Researcher: How can an antibody grip a surface that sets acidic side chains right beside exposed hydrophobic ones? That is the problem at this site on an HTH asnC-type domain-containing protein from Pseudomonadota.

The target sequence is: MAERIKRLQESGVIEAYTVRINPAALGMKLSAWLRIRPVPGQLAVVAEIIRDLPEIAQCDRVTGEDCFIALAHVGSVAELERVIDRIIPFAMTNTAIIQSSPVVARSPLAAVKHRA

The starting antibody Fv is: VH: QVHLEESGGGLVKPGGSLRLSCVASGFTFSDYDMSWIRQAPGKGLEWLSYIRKDGRTISNADSMKGRFTISRDNARSSLYLQVHSLRVEDTAVYYCARGPSTPRTDPFAYSHWGQGTLVTVSS VL: QSALTQPPSASGTPGQRVTISCSGSSSNARIILVHWYQQLPGTAPKLLIYSNDQRPSGVPDRFSGSRSGTSASLAISGLRSEDEADYYCAALNIRSWQGVFGTGTKVTVL

Predicted starting complex, target first:
Amino acid sequence: MAERIKRLQESGVIEAYTVRINPAALGMKLSAWLRIRPVPGQLAVVAEIIRDLPEIAQCDRVTGEDCFIALAHVGSVAELERVIDRIIPFAMTNTAIIQSSPVVARSPLAAVKHRA
Amino acid sequence: QVHLEESGGGLVKPGGSLRLSCVASGFTFSDYDMSWIRQAPGKGLEWLSYIRKDGRTISNADSMKGRFTISRDNARSSLYLQVHSLRVEDTAVYYCARGPSTPRTDPFAYSHWGQGTLVTVSS
Amino acid sequence: QSALTQPPSASGTPGQRVTISCSGSSSNARIILVHWYQQLPGTAPKLLIYSNDQRPSGVPDRFSGSRSGTSASLAISGLRSEDEADYYCAALNIRSWQGVFGTGTKVTVL
């Protein structure tokens, strides 16, 4: 077992050991997905703003509409508004408040069992 | 026609206080972010403070900490700068400035300026 | 709170091209959008260029801006006597959400 885990780390299959943090336990009782579409020519400034926002737990640039999809955790609607207010001088935004999470982030290993 | 008019400057002794005002006309004041900038005689421009159109966000230069307070009254189309504990080095023309008319543009790109109000701090 | 660095002066003869540089300190290394202002003697500043290279309505096309790396540049082509003024660059520090101005450049038309 230990030798097999070591091989997976050395090959890069296992990137790190970490913990999952419950945002609600930190007082961040509101979570949202932000769809962020920078105005043409402002993609770099929007990316830099997002990098400097600690409320953003994850952000990916996605294909199609040339936009970012970001996950925010905040303690209130007012805090979420302040996050959005840093972005909207440079981008269109659409906010979806998370009501529940039927699947939380999990290991992709479950999907490996079902592939042909 | 966009117009910004500063007032409330004047001669004041060191340690004194003033309240600067900027009255806006010719546009919907509540749609725009505002800033104060000053210029000492013969010197360059110095950014002082910013306030978001709805007043929710304020940002200040480090040199202002604890002495200057920006505020706005959207019902009166007015921007204010309360200045305390004035020093001789605060002698300057104080400008109010408005962000751009173009949507989705850096609010620190000041498209319109007032003509300024002179504050002289002298013992 | 370091000012952006500009040369203190620049000069040219009528019809020539004058350029003015603007660079950040180490604390302002992430200058992404730069704005330029003209200040004629005894007047309030006027916006010439915003967001690196955008020209407001009413500004002649002989004024142009550009950005490369950590530096920005204002160019005045076809220099005229009425261009004799002080010129300032400006930027937003996106980390602190604070404005910053350059040290200023006096342009003289010879």
């Amino acid at each position: 077992m230990a030798e097999r885990i070591k091989r997976l780390q050395e090959s890069g299959v296992i990137e790190a050991y970490t913990v999952r943090i419950n945002p609600a336990a930190l007082g961040m009782k509101l979570s949202a997905w932000l769809r962020i579409r920078p105005v043409p020519g402002q993609l770099a400034v929007v990316a830099e703003i997002i990098r400097d926002l600690p409320e953003i737990a994850q952000c990916d640039r996605v294909t199609g509409e040339d936009c970012f999809i970001a996950l925010a955790h905040v303690g209130s609607v007012a805090e979420l508004e302040r996050v959005i207010d840093r972005i909207i001088p440079f981008a269109m935004t659409n906010t979806a408040i998370i009501q529940s999470s039927p699947v939380v982030a999990r290991s992709p290993l479950a999907a490996v069992k079902h592939r042909a | 026609q966009v117009h910004l008019e500063e007032s409330g400057g004047g001669l004041v002794k060191p340690g004194g206080s003033l309240r600067l005002s900027c009255v806006a006309s010719g546009f919907t004041f509540s749609d725009y972010d505002m800033s104060w900038i000053r210029q000492a005689p013969g010197k360059g421009l110095e950014w002082l403070s910013y306030i978001r159109k709805d007043g929710r966000t304020i940002s200040n230069a480090d040199s202002m900490k604890g002495r200057f307070t920006i505020s706005r009254d959207n019902a009166r189309s007015s921007l204010y700068l309360q200045v305390h504990s004035l020093r001789v080095e605060d002698t300057a023309v104080y400008y109010c400035a408005r962000g751009p008319s173009t949507p989705r543009t850096d609010p620190f790109a000041y498209s319109h300026w007032g003509q300024g109000t002179l504050v002289t701090v002298s013992s | 709170q370091s000012a952006l660095t500009q040369p203190p002066s620049a000069s040219g003869t009528p019809g020539q091209r004058v350029t003015i540089s603007c660079s950040g300190s180490s604390s302002n290394a992430r200058i992404i959008l730069v704005h330029w202002y003209q200040q004629l003697p005894g007047t309030a500043p006027k916006l010439l260029i915003y967001s690196n290279d955008q020209r407001p309505s009413g500004v002649p096309d002989r004024f142009s801006g550009s950005r490369s790396g950590t530096s920005a540049s204002l160019a005045i082509s076809g220099l005229r006597s009425e261009d004799e003024a002080d010129y300032y660059c400006a930027a937003l520090n996106i980390r602190s959400w604070q404005g910053v101005f350059g040290t200023g450049t006096k342009v003289t038309v010879l």

Modeller: All structures and binding changes here are predicted, not measured. Numbering is sequential along each chain; H: and L: mark the antibody's heavy and light chains, and target residues have no prefix. Initially, antibody arginines pair with E48, D52, E81 and D85, while CDR-H3 lies against the loops carrying V39, P89 and F90. Each variant is compared with the reference, the best design so far.

Researcher: Is H:P107→M likely to strengthen binding?

Modeller: No, it probably weakens it greatly. This CDR-H3 proline rests against P89, and with methionine the antibody cannot be placed reliably. The rigid ring may both fit that spot and shape the loop.

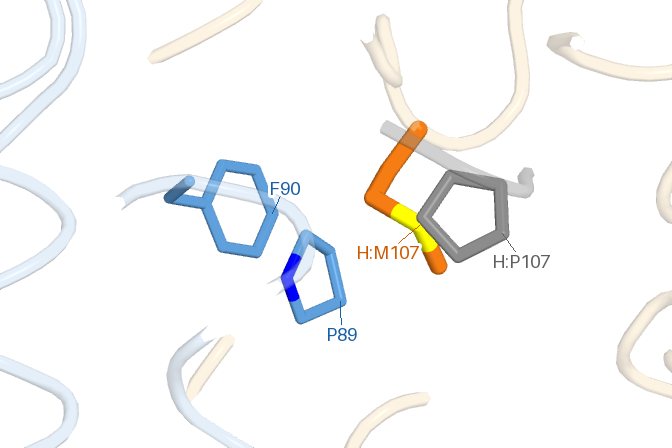
H:P107→M near P89 and F90, with the old side chain gray, the new one orange and target residues blue. In every panel, a dashed line is a polar contact in that particular model; the discussion ignores those that don't recur across predictions.

Researcher: Is the L:L33→V variant a stronger binder than the reference, or a weaker one?

Modeller: Neither; predicted binding is about equal, so the reference stays. In CDR-L1, leucine touches V45 and F90, whereas the shorter valine reaches only F90. The pose shifts, adding salt bridges from H:R52 to E81 and L:R67 to E48 while breaking that from H:R56 to D85. Gains and losses may cancel.

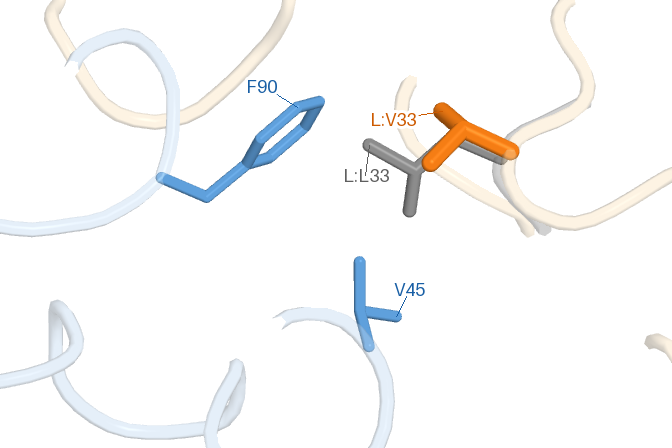
L:L33→V near V45 and F90, with the old binder laid onto the new pose.

Researcher: Does H:R104→P/L:N28→S/L:L33→V bind more tightly than the reference?

Modeller: Yes, it is predicted to, and it becomes the reference. In CDR-H3, H:R104 lies against V39, A91 and M92 and hydrogen-bonds to Q42, I88 and A91. Proline instead meets Q42 and F90, and the shifted pose brings H:P103 onto V39. L:V33 again keeps only F90, and neither L:N28 nor L:S28 makes a lasting contact. Proline may stiffen the loop usefully, but the gain belongs to the combination.

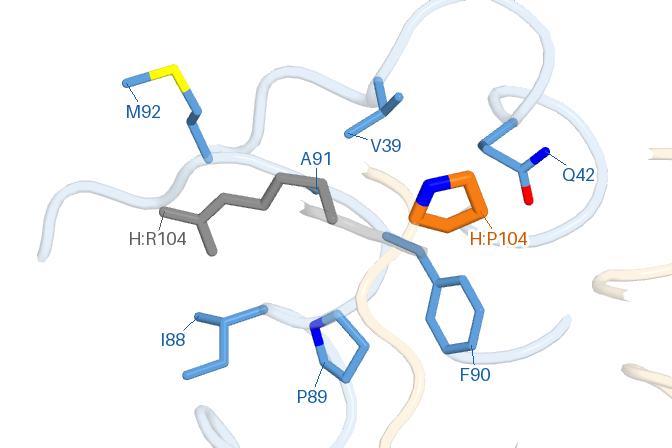
H:R104→P near V39, Q42 and the stretch from I88 to M92.

Researcher: Is L:R95→K likely to strengthen binding?

Modeller: No, a large loss is predicted. This CDR-L3 arginine forms a salt bridge with D52 and hydrogen-bonds to its backbone, while its own backbone bonds to R86. Lysine keeps the charge but yields no trustworthy pose, suggesting that one amine cannot replace arginine's broad, flat set of hydrogen-bond donors.

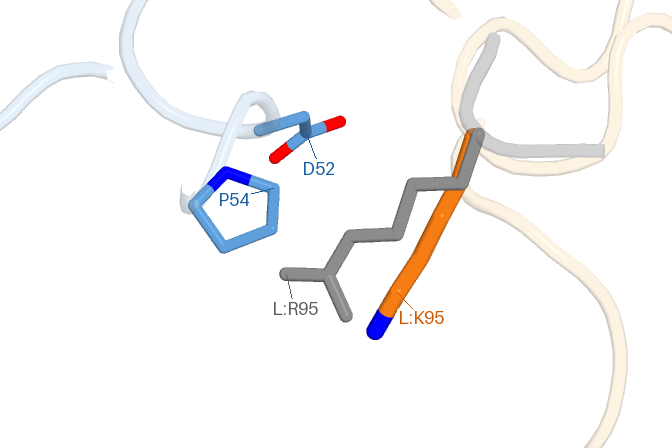
L:R95→K near D52 and P54.

Researcher: Which describes H:T105→D better, a stronger binder or a weaker one?

Modeller: Neither; it is modelled as roughly equivalent and is not kept. This CDR-H3 threonine bonds to P89 backbone to backbone. Aspartate only grazes I88 and P89, and H:P107 leaves P89. The contacts do not explain why this costs so little.

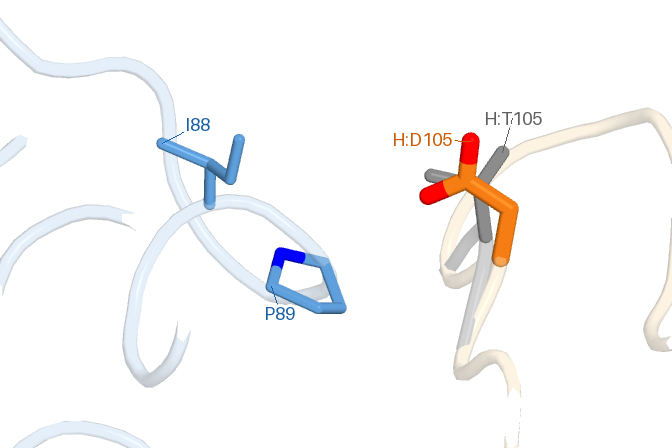
H:T105→D beside I88 and P89.

Researcher: Does H:P103→E bind the target more tightly?

Modeller: No, far less tightly in the prediction. Proline sits against V39, and the glutamate variant has no dependable pose. A flexible, charged side chain plausibly suits neither that nonpolar neighbour nor the shape of CDR-H3.

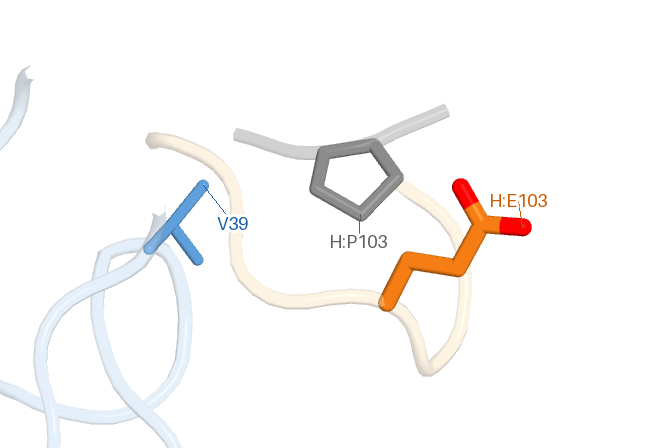
H:P103→E near V39, with the variant laid onto the earlier design's pose.

Researcher: Is H:R52→K likely to strengthen binding?

Modeller: Yes, that is the prediction, and the mutation is carried forward. In CDR-H2, lysine retains arginine's salt bridges to E81 and D85, though it no longer presses against E81, and H:R56 loses its bridge there. The smaller charged group may fit between the two acids more easily, but the contacts show no clear cause.

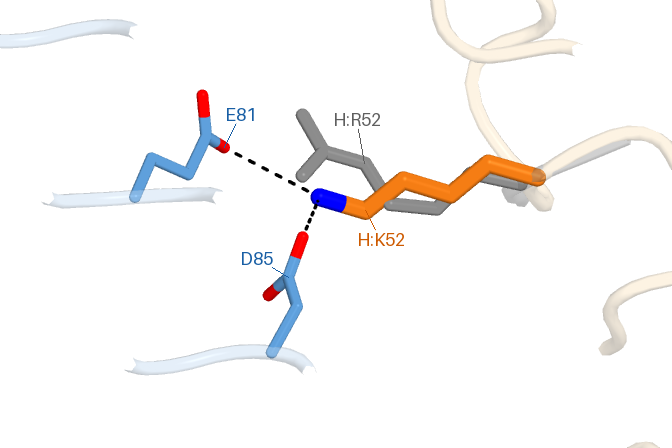
H:R52→K beside E81 and D85.

Researcher: Is L:G99→A a stronger binder or a weaker one?

Modeller: A stronger one, as computed, so it becomes the reference. Neither residue at this CDR-L3 position touches the target consistently. Alanine restricts the backbone more than glycine, so it might help by steadying the loop.

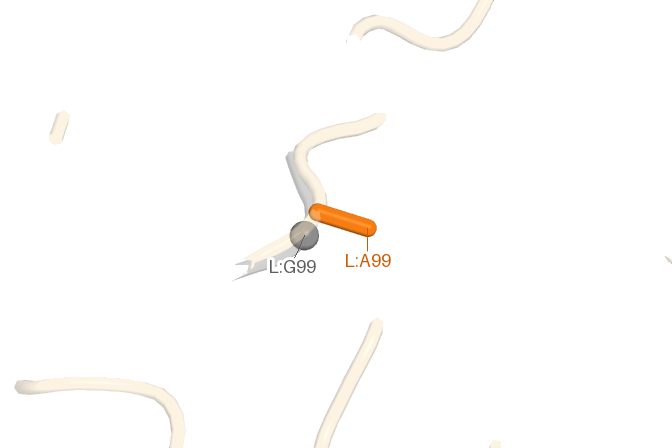
L:G99→A, with no target residue close enough to draw.

Researcher: Does H:P104→Y bind more tightly than this reference?

Modeller: No, it is expected to bind less tightly. Tyrosine trades proline's packing against Q42 and F90 for contact with V39 and a backbone hydrogen bond to Q42. Meanwhile H:P103 loses V39 and H:P107 loses P89, so the bulky ring seems to unseat its neighbours.

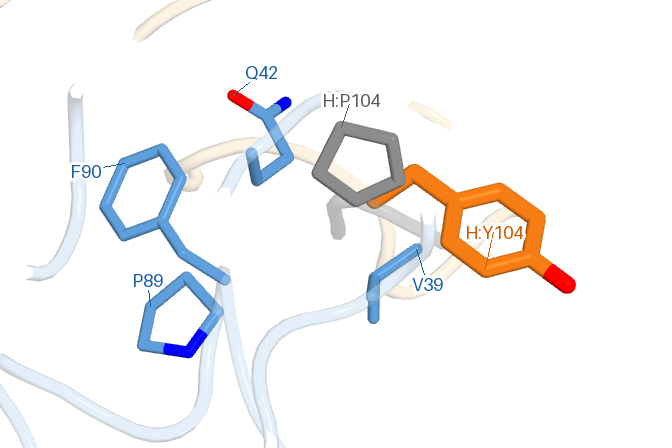
H:P104→Y among V39, Q42, P89 and F90.

Researcher: Is H:D106→N likely to strengthen binding?

Modeller: No, predicted binding is much weaker. This CDR-H3 aspartate lies against F90, while asparagine holds no stable contact. H:P107 gains F90, but H:P103 loses V39, H:P104 loses Q42 and H:K52 loses its bridge to E81. Aspartate has no salt bridge to the target, so its charge may instead organize the loop.

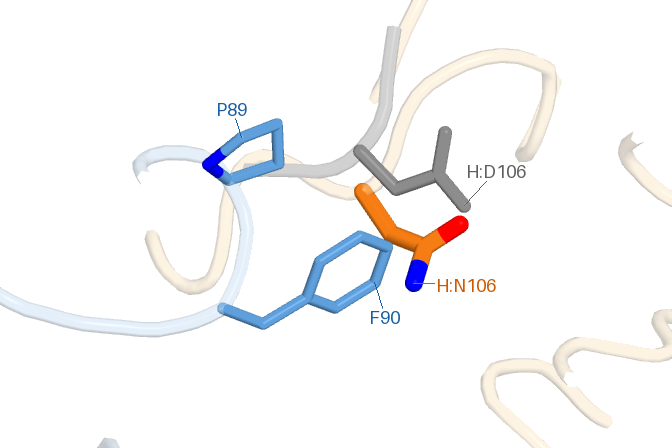
H:D106→N near P89 and F90.

Researcher: Does L:A29→P make a stronger binder or a weaker one?

Modeller: Neither; computed binding is about the same, and alanine stays. Neither residue engages the target persistently, and CDR-L1 appears to tolerate the ring.

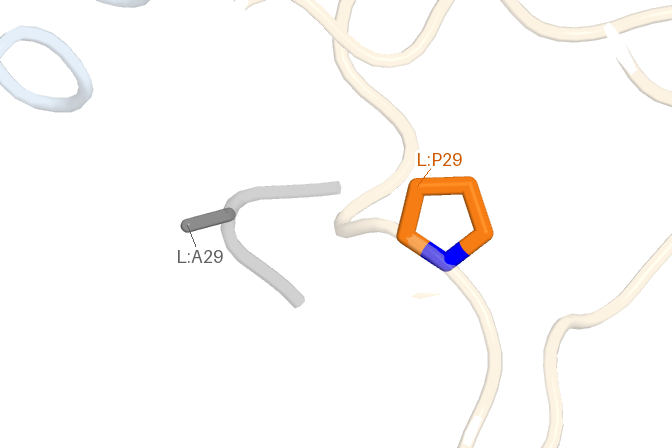
L:A29→P, with the old binder laid onto the new pose and no target residue near enough to draw.

Researcher: Does L:R95→W bind more tightly?

Modeller: No, it is predicted to bind far less tightly. Tryptophan touches D52, L53 and R86 and keeps the backbone bond to R86, but gives up the salt bridge and hydrogen bond to D52. H:K52 also loses E81, and H:P107 loses P89. Taken with the lysine variant, this suggests that the position needs both arginine's charge and its geometry.

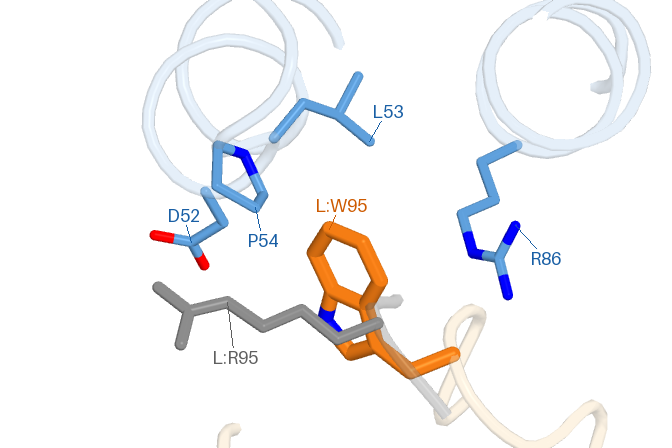
L:R95→W among D52, L53, P54 and R86.

Researcher: Is H:T105→V/H:D106→R/L:W97→Y likely to strengthen binding?

Modeller: No, the prediction is a severe weakening. The original residues contact P89, F90 and R86 respectively, and the variant finds no convincing pose. Reversing the charge of H:D106 is a suspect, given the asparagine result, but its effect cannot be separated from the valine or the smaller ring in CDR-L3.

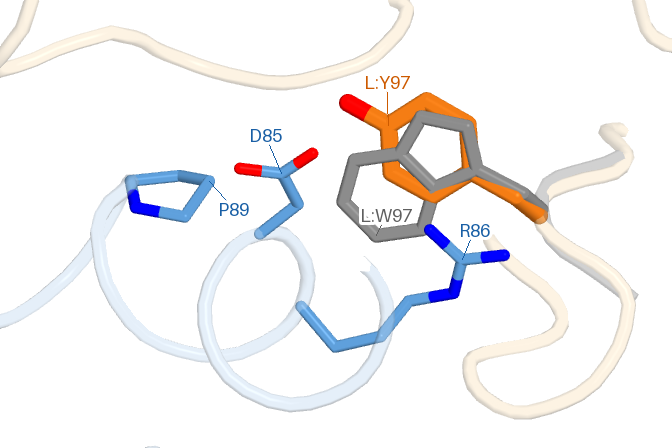
L:W97→Y near D85, R86 and P89.

Researcher: Is H:P104→R/H:T105→Y/H:D106→T a stronger binder or a weaker one?

Modeller: A much weaker one, as modelled. These positions lose their hold on Q42 and F90 and the backbone bond to P89. Arginine merely brushes I88 and P89, tyrosine skims P89, and threonine has no lasting partner. H:P103, H:K52 and L:R95 lose contacts too. The loop probably sits differently, though no single mutation can be blamed.

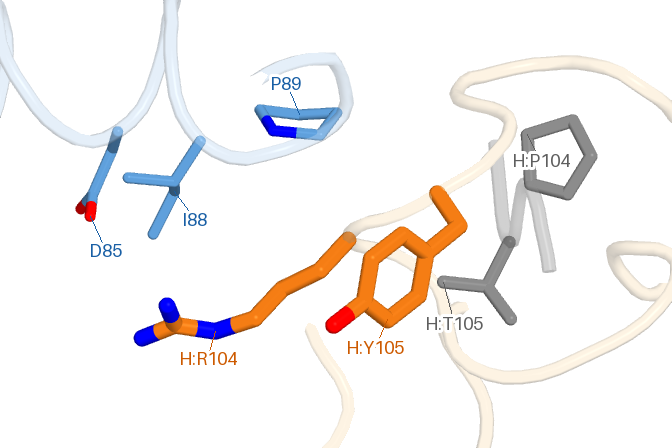
H:P104→R/H:T105→Y near D85, I88 and P89, with the old binder laid onto the new pose.

Researcher: Does H:D106→F bind more tightly than the reference?

Modeller: No, far less tightly by prediction. Phenylalanine keeps the F90 contact and adds Q42, yet H:P103, H:P104 and H:K52 suffer the same losses as with asparagine. Touching F90 is apparently not enough, which again points to a structural role for aspartate.

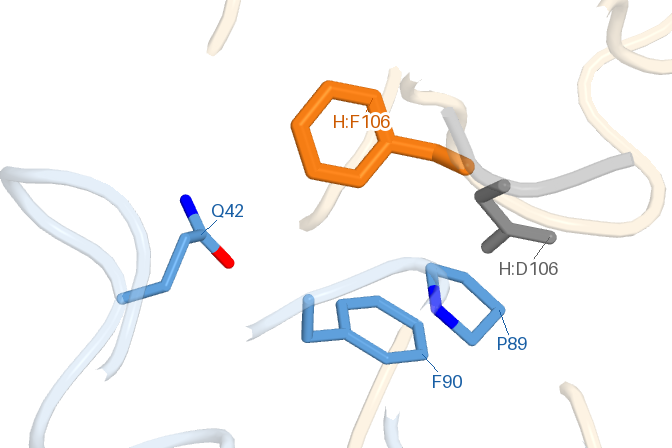
H:D106→F near Q42, P89 and F90.

Researcher: Which design is best overall?

Modeller: The one carrying H:R52→K/H:R104→P/L:N28→S/L:L33→V/L:G99→A. It is predicted to bind far better than the start, with moderate confidence in its modelled interface.

Its sequence is: VH: QVHLEESGGGLVKPGGSLRLSCVASGFTFSDYDMSWIRQAPGKGLEWLSYIKKDGRTISNADSMKGRFTISRDNARSSLYLQVHSLRVEDTAVYYCARGPSTPPTDPFAYSHWGQGTLVTVSS VL: QSALTQPPSASGTPGQRVTISCSGSSSSARIIVVHWYQQLPGTAPKLLIYSNDQRPSGVPDRFSGSRSGTSASLAISGLRSEDEADYYCAALNIRSWQAVFGTGTKVTVL

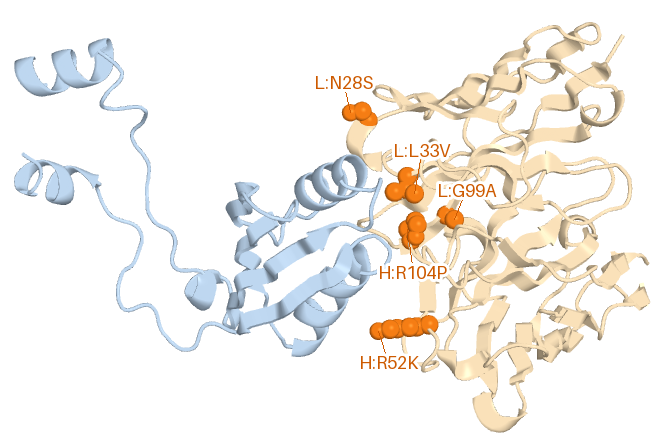
The final complex, with the target pale blue, the binder pale orange and side chains that differ from the start as orange spheres.

Researcher: What does this target want from a binder?

Modeller: The predictions favor particular positive side chains at the acidic helices: lysine at H:52 for E81 and D85, and arginine at L:95 for D52. Against V39, Q42, P89 and F90, they favor compact prolines at H:103, H:104 and H:107, with aspartate at H:106. Alanine is preferred to glycine at L:99, probably indirectly. L:I32, L:I94 and L:W97 add packing around I49 and R86, and L:R30 and L:R67 add salt bridges, though none is mutated alone.

L:29, L:33 and H:105 each tolerate the single mutation tried. The predictions disfavor lysine or tryptophan at L:95, larger side chains in place of those prolines, and removing the acid at H:106, even for a residue that touches more of the target.